Binding an exposed strand edge on RimP

This site asks a binder to satisfy the backbone hydrogen bonds of an exposed strand and cover the partly nonpolar helix beside it, all within a border of charged side chains. The target is the ribosome maturation factor RimP N-terminal domain-containing protein from Bacillota, and the binder is an 88-residue minibinder. All structures and binding effects here are computed estimates, and none has been tested by experiment.

Target sequence: MEDKVKALVEDKIKDLGLFVSSVYYSTEEGVKSLNIELDSDDVIDVNKITTATKIINPIMDDNNLCDDIDVLDIHSKEKGDM

Starting binder: MKYLTYRFIRFKDDDGNTVNRVEVRDPQGELLFELTPKAGDLTKAEAKAQFKEMADKIRDEEYLEELKNLGEAFYDVLAEQAEQKEEQ

Predicted complex (target, then binder):
């Protein structure tokens, strides 16, 4: 499942300079989340992450990839003090 | 260090409505801002005003431009979600 999500999403966002660094499920307090972590060799500014979210949301919906989860979490990878 | 991290969180409320949340964190992981409006509860102007107010409070020149742009960008996400719901 994670590999399918990555495959469907990554080709569509690579023109933004983004790639999928991680796809993972988590469950906290009975809430099941699908987490998609985006990374880049460059800065991920608000324009890039927002554009990626607008691309990813319909891909997930059109492929019924959110049927078994409660939360879809799309986030940029933390870079620390780089 | 000027890299903010962003989390765009989408879920369904108790009524089945799609809700979107944005979280903005600094490079140390501290939450700077979050907003969780229901679909249709904010106009574009209201979303921009809330993010402008946050930007004014922070007054960190490294983050200022990013925060100003976030209000409009997040509204575009909300508008797209509302449009998709109507087509179904």
């Amino acid at each position: 499942m994670e590999d399918k999500v990555k495959a469907l999403v990554e080709d569509k966002i690579k023109d933004l300079g983004l790639f999928v660094s991680s796809v993972y499920y988590s469950t906290e307090e009975g809430v099941k989340s699908l987490n998609i972590e985006l990374d880049s060799d460059d800065v991920i500014d608000v324009n890039k992450i927002t554009t990626a979210t607008k691309i990813i949301n319909p891909i997930m919906d059109d492929n019924n990839l959110c049927d078994d989860i409660d939360v879809l979490d799309i986030h940029s990878k933390e870079k620390g003090d780089m | 260090m000027k890299y903010l991290t962003y989390r765009f969180i989408r879920f369904k409320d108790d009524d089945g409505n799609t809700v979107n949340r944005v979280e903005v964190r600094d490079p140390q992981g501290e939450l700077l801002f979050e907003l969780t409006p229901k679909a249709g509860d904010l106009t574009k102007a209201e979303a921009k005003a809330q993010f402008k107010e946050m930007a004014d409070k922070i007054r960190d020149e490294e983050y200022l431009e990013e925060l100003k742009n976030l209000g409009e960008a997040f509204y575009d996400v909300l508008a797209e979600q509302a449009e998709q719901k109507e087509e179904q």

The binder's first strand pairs through Tyr6, Phe8 and Arg10 with target Ser76, Ile74 and Leu72, while its second helix lies along target Val46, Thr50, Thr53 and Lys54. Each candidate is made from the parent, the best design so far, and its substitutions carry forward only where stated. Residues belong to the binder unless marked as the target's.

1. Met1 to Arg changes the terminal loop residue, which rests on target Asp81. It seems from the model that this variant binds about as strongly as the parent. Arg1 finds no steady partner, perhaps because a chain end is too mobile to hold a charge pair.

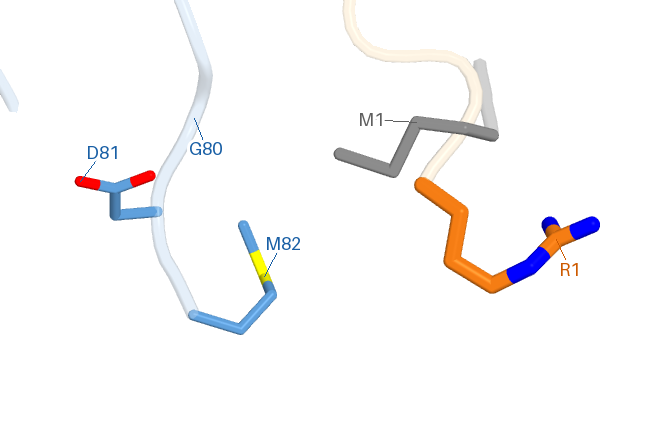
Met1 to Arg, with the old side chain gray, the new one orange, and target Gly80, Asp81 and Met82 blue. Throughout, dashed lines are the polar contacts of just the one model drawn; the discussion ignores those that don't recur across predictions.

2. Gln84 to Lys alters a residue late in the second helix that grazes target Pro58 and Asp61. According to the prediction, it makes the binder no better or worse at holding the target. Lys84 only brushes target Pro58 and forms no salt bridge.

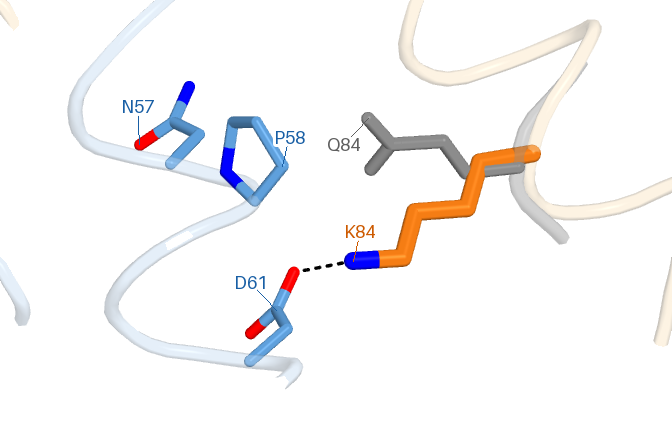
Gln84 to Lys, with target Asn57, Pro58 and Asp61.

3. Phe8 to Tyr adds a hydroxyl to the strand's ring lying against target Ile49 and Thr53. The expected effect is that binding gets neither stronger nor weaker. Tyr8 keeps those contacts and hydrogen bonds to target Thr50, which may only repay the cost of taking the hydroxyl out of water.

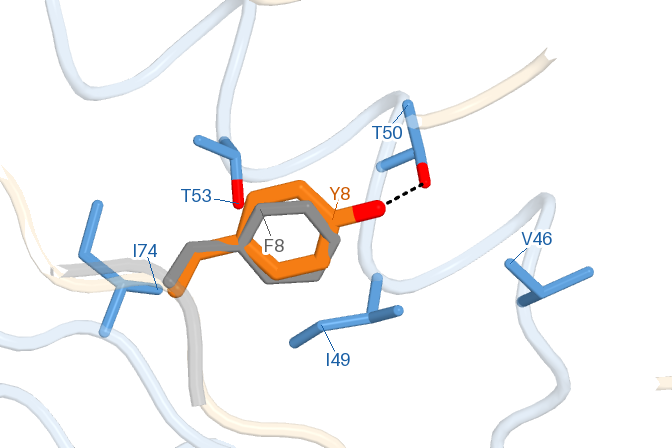
Phe8 to Tyr, with target Ile49, Thr50, Thr53 and Ile74.

4. Phe8 to Ala and Ile9 to Met in the strand accompany Leu70 to Phe and Val77 to Thr in the helix. Phe8 covers target Ile49 and Thr53, Ile9 skims target Val71 through Asp73, Leu70 meets target Val46, and Val77 meets target Thr53 and Lys54. Placed in the parent, the set shifts predicted binding unfavorably. Met9 settles against the target strand and Phe70 retains its contact, but Ala8 keeps only its backbone bond, Thr77 leaves target Thr53, and Glu80 leaves target Lys54. Uncovering the target helix is a plausible cause, though no substitution is isolated.

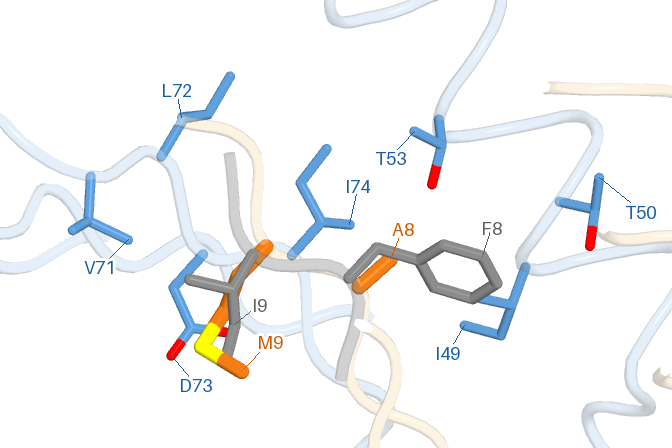
Phe8 to Ala and Ile9 to Met, with target Ile49, Thr53, Val71 and Asp73.

5. Tyr3 to Pro, Tyr6 to Phe, Leu42 to Met and Ala73 to Asn come together. In the loops, Tyr3 touches target Val43 and Leu42 has no steady partner; Tyr6 covers target Val46 and Ile49, and helical Ala73 meets target Thr50. Judged against the parent, they confer no change in computed binding. Pro3 loosens its contact, Met42 makes none, and Asn73 adds a hydrogen bond to target Asn47. Phe6 preserves the tyrosine's contacts, suggesting that the hydroxyl is dispensable.

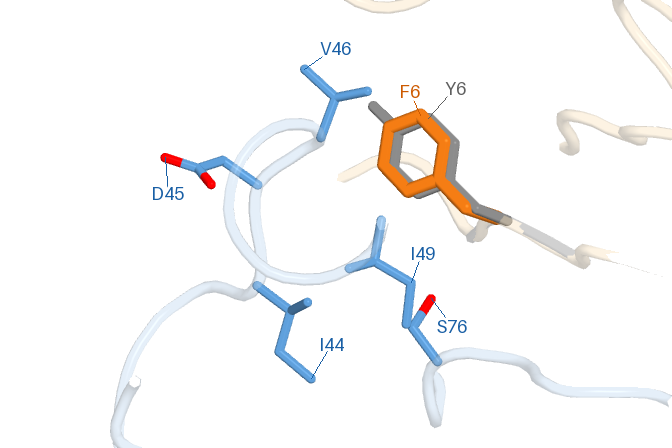
Tyr6 to Phe, with target Val46, Ile49 and Ser76.

6. Tyr6 to Phe joins three helix substitutions: Glu66 to Pro, Leu70 to Tyr and Gln84 to Met. Tyr6, Glu66 and Leu70 surround target Val46, Glu66 also lies close to target Asp45, and Gln84 grazes target Pro58 and Asp61. If these are applied, binding is predicted to stay flat. Both new rings contact target Val46, while Pro66 makes only glancing contact and Met84 none that lasts. Gains and losses could be cancelling.

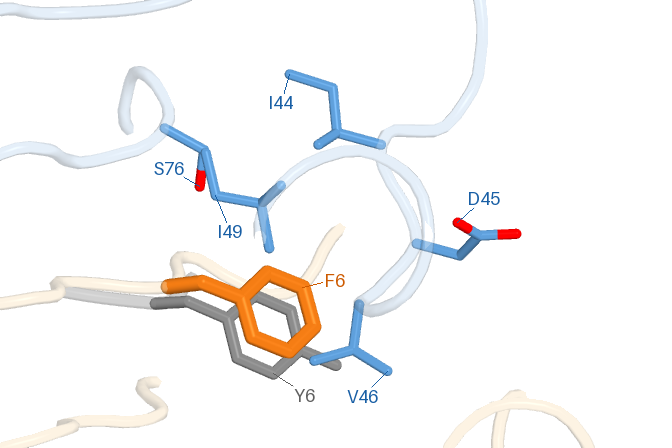
Tyr6 to Phe, with target Asp45, Val46 and Ile49.

7. Asn69 to Asp places an acid at a helix position that just reaches target Val46. The variant seems, as modeled, to bind about as strongly as the parent. Asp69 has no steady contact, and the one it loses probably matters little.

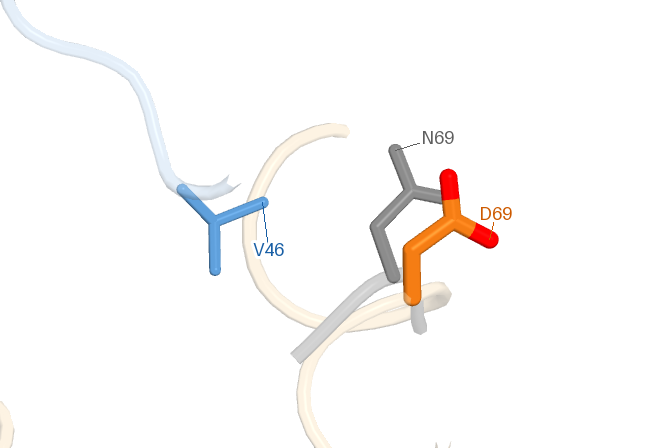
Asn69 to Asp, with target Val46.

8. Glu66 to Gln neutralizes a helix residue that lies against target Asp45 and hydrogen bonds to the backbone of target Val46. According to the prediction, it makes the binder better at holding the target, and this becomes the parent. Gln66 only brushes target Val46, while Phe8 and Val77 gain contact with target Thr50. Relief of repulsion between acids probably outweighs the lost hydrogen bond. Proline also removes the charge in candidate 6, but its backbone constraints or companion substitutions may mask the benefit.

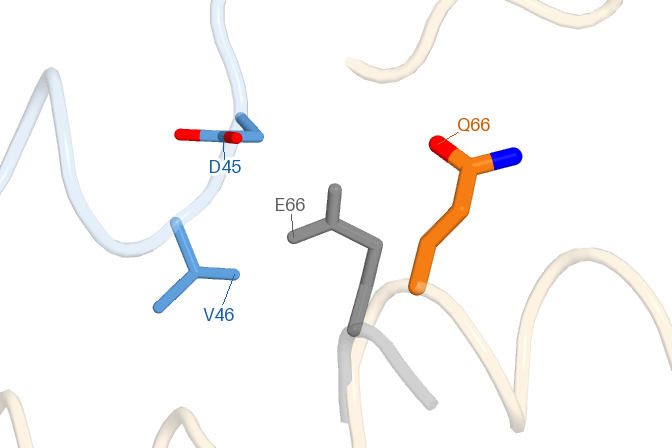
Glu66 to Gln, with target Asp45 and Val46.

9. Leu67 to Ile and Asp76 to Glu alter helix residues that lightly touch target Val46 and Lys54, respectively. The expected effect is that binding gets neither stronger nor weaker. Ile67 stays peripheral, the longer Glu76 forms a salt bridge with target Lys54, and Phe8 loses target Thr50. Competition from water may leave such a bridge worth little.

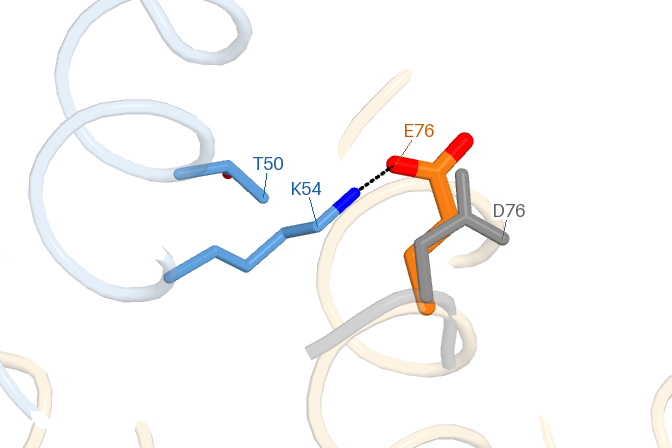
Asp76 to Glu, with target Thr50 and Lys54.

10. Ile9 to Tyr, Lys12 to Ala, Gly29 to Lys and Leu70 to Val are combined. Ile9 skims the target strand, Lys12 grazes target Asp70, loop residue Gly29 has no steady partner, and Leu70 meets target Val46. Placed in the parent, they shift modeled binding unfavorably. Yet Tyr9 lies against target Val71 and Asp73, Lys29 forms a salt bridge with target Glu78, and the other two keep their contacts. The contacts do not explain the loss.

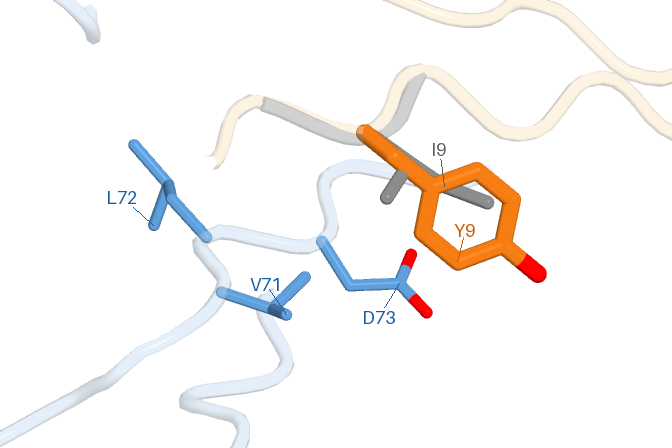
Ile9 to Tyr, with target Val71, Leu72 and Asp73.

11. Phe74 to Ala removes a ring in the second helix that has no steady target contact. Judged against the parent, it confers diminished predicted binding. Ala74 makes no contact either, but Tyr3 loses target Lys79 and Arg7 loses a hydrogen bond to target His75. The ring may support the binder's own fold and so position the interface indirectly.

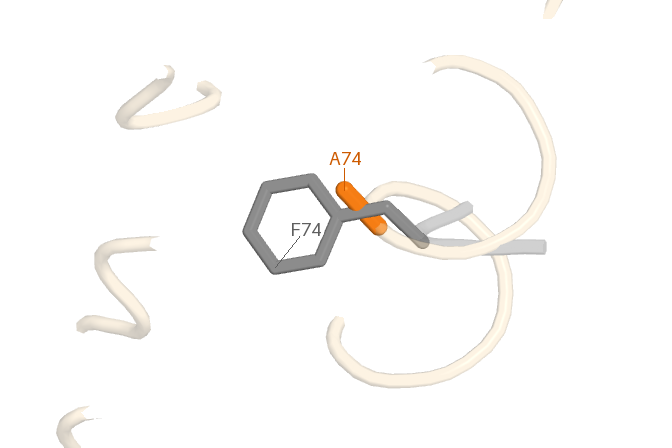
Phe74 to Ala, with no target residue near enough to draw.

12. Phe8 to Gln puts a polar amide in place of the ring that now covers target Ile49, Thr50 and Thr53. If it is applied, binding is expected to go down. Gln8 keeps target Thr53 and the backbone bond to target Ile74 but leaves the other two, and Val77 also loses target Thr50. Since tyrosine is tolerated here, the loss probably reflects missing nonpolar coverage that strand pairing cannot replace.

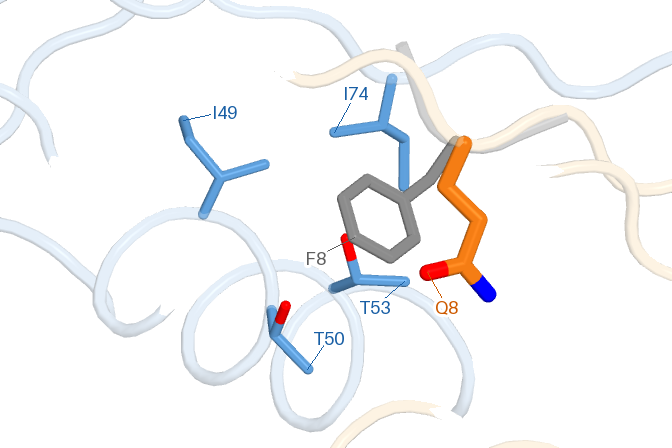
Phe8 to Gln, with target Ile49, Thr50, Thr53 and Ile74.

13. Tyr6 to Phe is paired with Gln84 to Arg. In this parent Tyr6 contacts target Asp45, Val46 and Ile49, and Gln84 rests on target Pro58. It seems from the model that the variant binds about as strongly as the parent. Those contacts persist, and Arg84 adds a salt bridge to target Asp61. Losses elsewhere, between Arg7 and target His75 and between Val77 and target Thr50, may offset it.

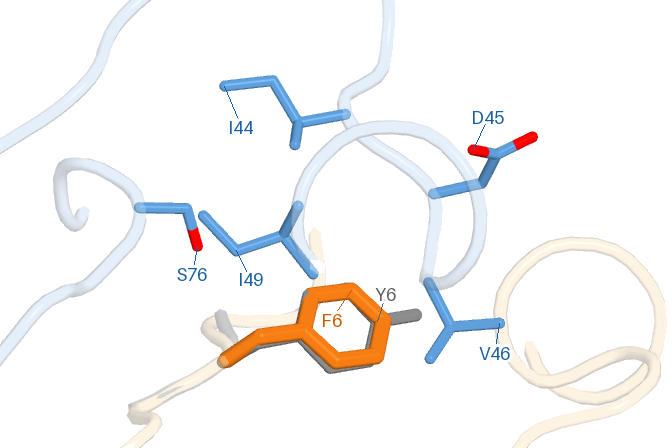
Tyr6 to Phe, with target Asp45, Val46, Ile49 and Ser76.

14. Leu4 to Ser, Phe8 to Trp, Pro27 to Met and Glu80 to Lys come together. In the loops, Leu4 grazes target Ser76 and Pro27 has no steady partner; Phe8 covers target Ile49, Thr50 and Thr53, and helical Glu80 lies against target Lys54. According to the prediction, the set makes the binder worse at holding the target. The loop contacts are unchanged, but Trp8 loses target Ile49 and Thr50, and Lys80 leaves target Lys54. An oversized ring and repulsion between lysines are both plausible causes and cannot be separated.

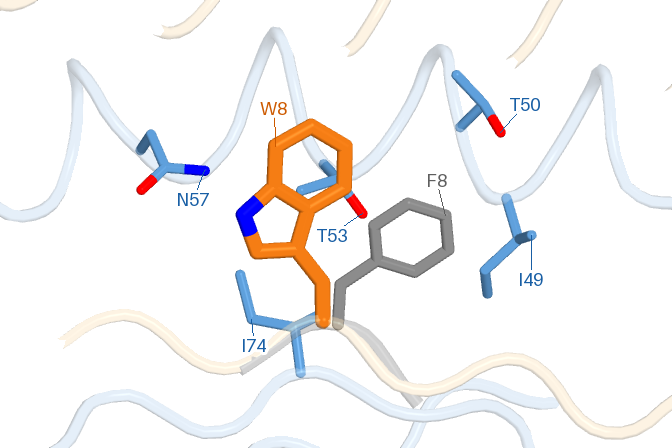
Phe8 to Trp, with target Ile49, Thr50, Thr53 and Asn57.

15. Gln81 to Glu charges a helix residue that just reaches target Asn57. The computed effect is that binding gets neither stronger nor weaker. Glu81 hydrogen bonds to that asparagine, while Tyr3 loses target Lys79 and Val77 loses target Thr50, possibly an even trade.

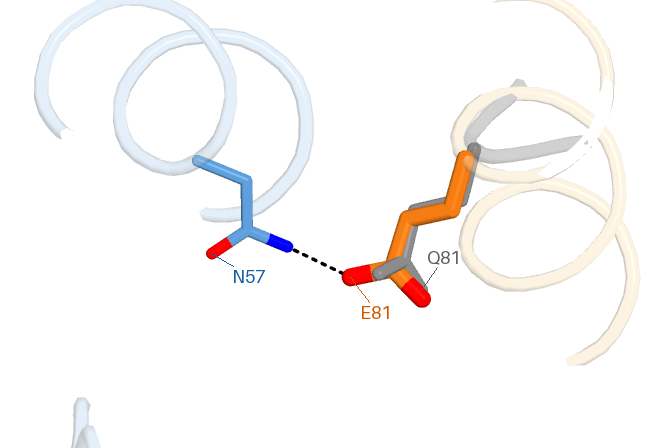
Gln81 to Glu, with target Asn57.

16. Met1 to Ser, Arg7 to His, Ile9 to Lys and Ala73 to Gln are combined. Met1 now has no steady partner, Arg7 forms a salt bridge with target Asp73 and a hydrogen bond with target His75, Ile9 skims the target strand, and Ala73 meets target Thr50. Placed in the parent, they shift predicted binding favorably, and all four carry forward. Ser1 remains free, His7 hydrogen bonds to target Asp73, Lys9 lies along target Val71 and Asp73, and Gln73 spans target Val46, Asn47 and Thr50. Broader coverage of both strand and helix may be responsible, but no single substitution can take the credit.

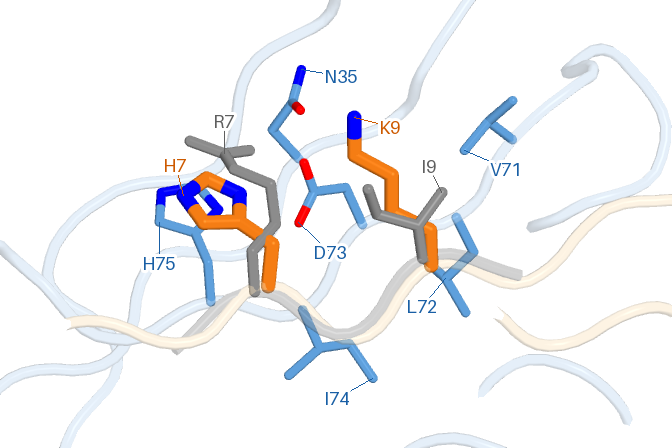
Arg7 to His and Ile9 to Lys, with target Val71, Asp73 and His75.

17. Lys2 to Arg and Gln84 to Arg change a loop residue with no steady contact and the helix residue resting on target Pro58. Judged against the parent, the pair confers improved modeled binding, and both are kept. Arg2 stays free, while Arg84 retains target Pro58 and forms a salt bridge with target Asp61. That bridge is a plausible contributor, but it brings no net gain in candidate 13, so Arg2 or the surrounding sequence may matter too.

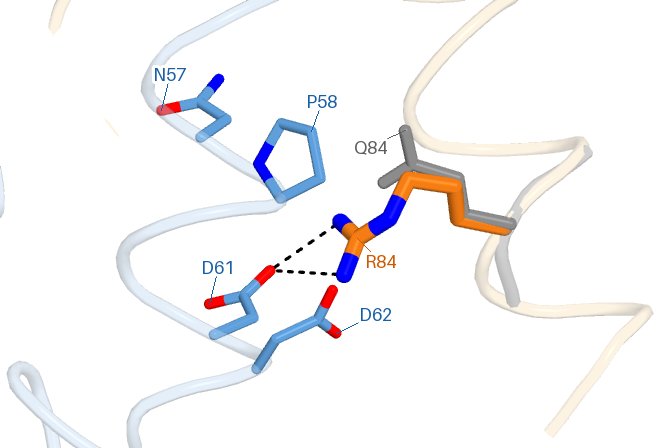
Gln84 to Arg, with target Pro58, Asp61 and Asp62.

18. Phe11 to Ile and Glu80 to Asp shrink a strand residue touching target Val71 and a helix residue touching target Lys54. If they are applied, binding is predicted to stay flat. Both contacts survive, and Lys12 gains hydrogen bonds to the backbone of target Cys66 and Asp70. The smaller side chains appear sufficient, perhaps because each keeps its chemical character.

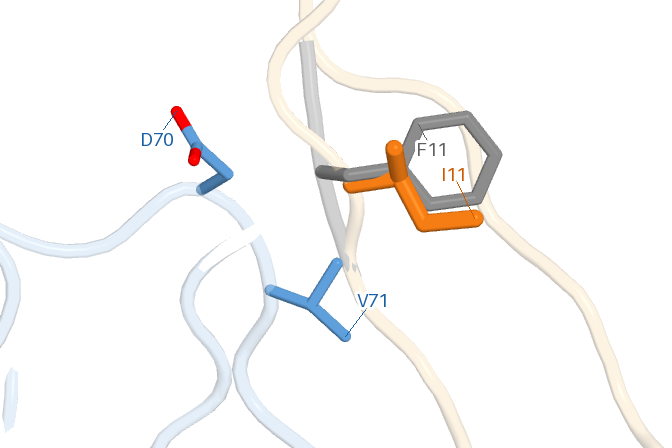
Phe11 to Ile, with target Asp70 and Val71.

19. Tyr3 to Pro replaces the loop ring that lies against target Val43. It seems from the model that this variant binds more strongly than the parent, and it is kept. Pro3 rests on target Met82, Ser1 pairs with that residue's backbone, and Pro27 meets target Gly80 and Asp81. Proline may stiffen the binder's terminus in a shape that suits the target's tail. It gives no net gain within candidate 5, so the benefit may depend on context.

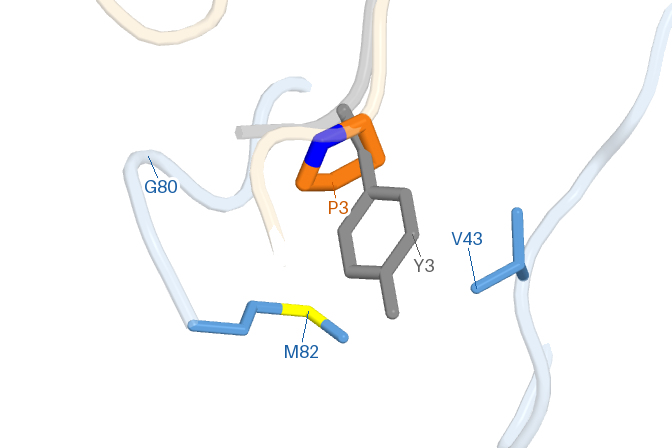
Tyr3 to Pro, with target Val43, Gly80 and Met82.

Candidate 19 is the best design overall, and its predicted binding is far better than the starting binder's, with a confidently modeled interface. It carries Met1 to Ser, Lys2 to Arg, Tyr3 to Pro, Arg7 to His, Ile9 to Lys, Glu66 to Gln, Ala73 to Gln and Gln84 to Arg.

Final binder: SRPLTYHFKRFKDDDGNTVNRVEVRDPQGELLFELTPKAGDLTKAEAKAQFKEMADKIRDEEYLEQLKNLGEQFYDVLAEQAERKEEQ

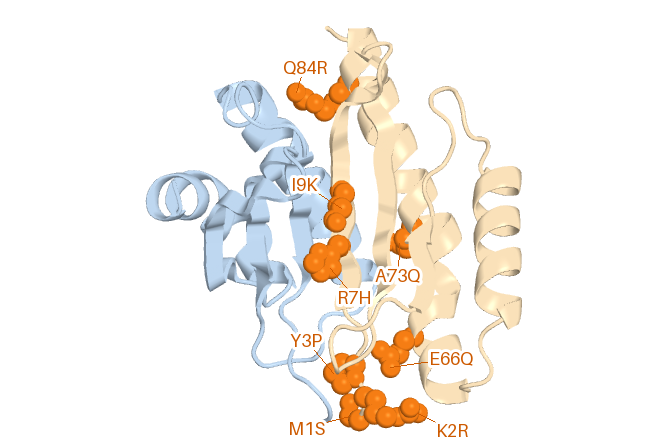
The final complex, with the target pale blue, the binder pale orange, and side chains that differ from the start as orange spheres.

The predictions favor a binder that pairs with the target's strand edge through positions 6, 8 and 10, with Phe or Tyr at 6 and 8 to cover target Val46, Ile49, Thr50 and Thr53. Leu70 and Val77 extend that cover, and an acid at 80 suits target Lys54. His7 and Lys9 beside target Asp73 are favored as a group with Gln73 and Ser1.

Around the acidic border, the models prefer neutral Gln at 66 near target Asp45. They also favor Arg84, in company with Arg2; in the final structure it bridges to target Asp62, while Arg10 holds target Asp61. In this setting, Pro3 helps engage the target's tail. The predictions argue against an acid at 66, Gln at 8, and trimming Phe74, even though that ring has no steady target contact. Ala or Trp at 8 and Lys at 80 are also suspect, though they appear only alongside other substitutions. An added hydrogen bond or salt bridge at the rim often leaves predicted binding unchanged.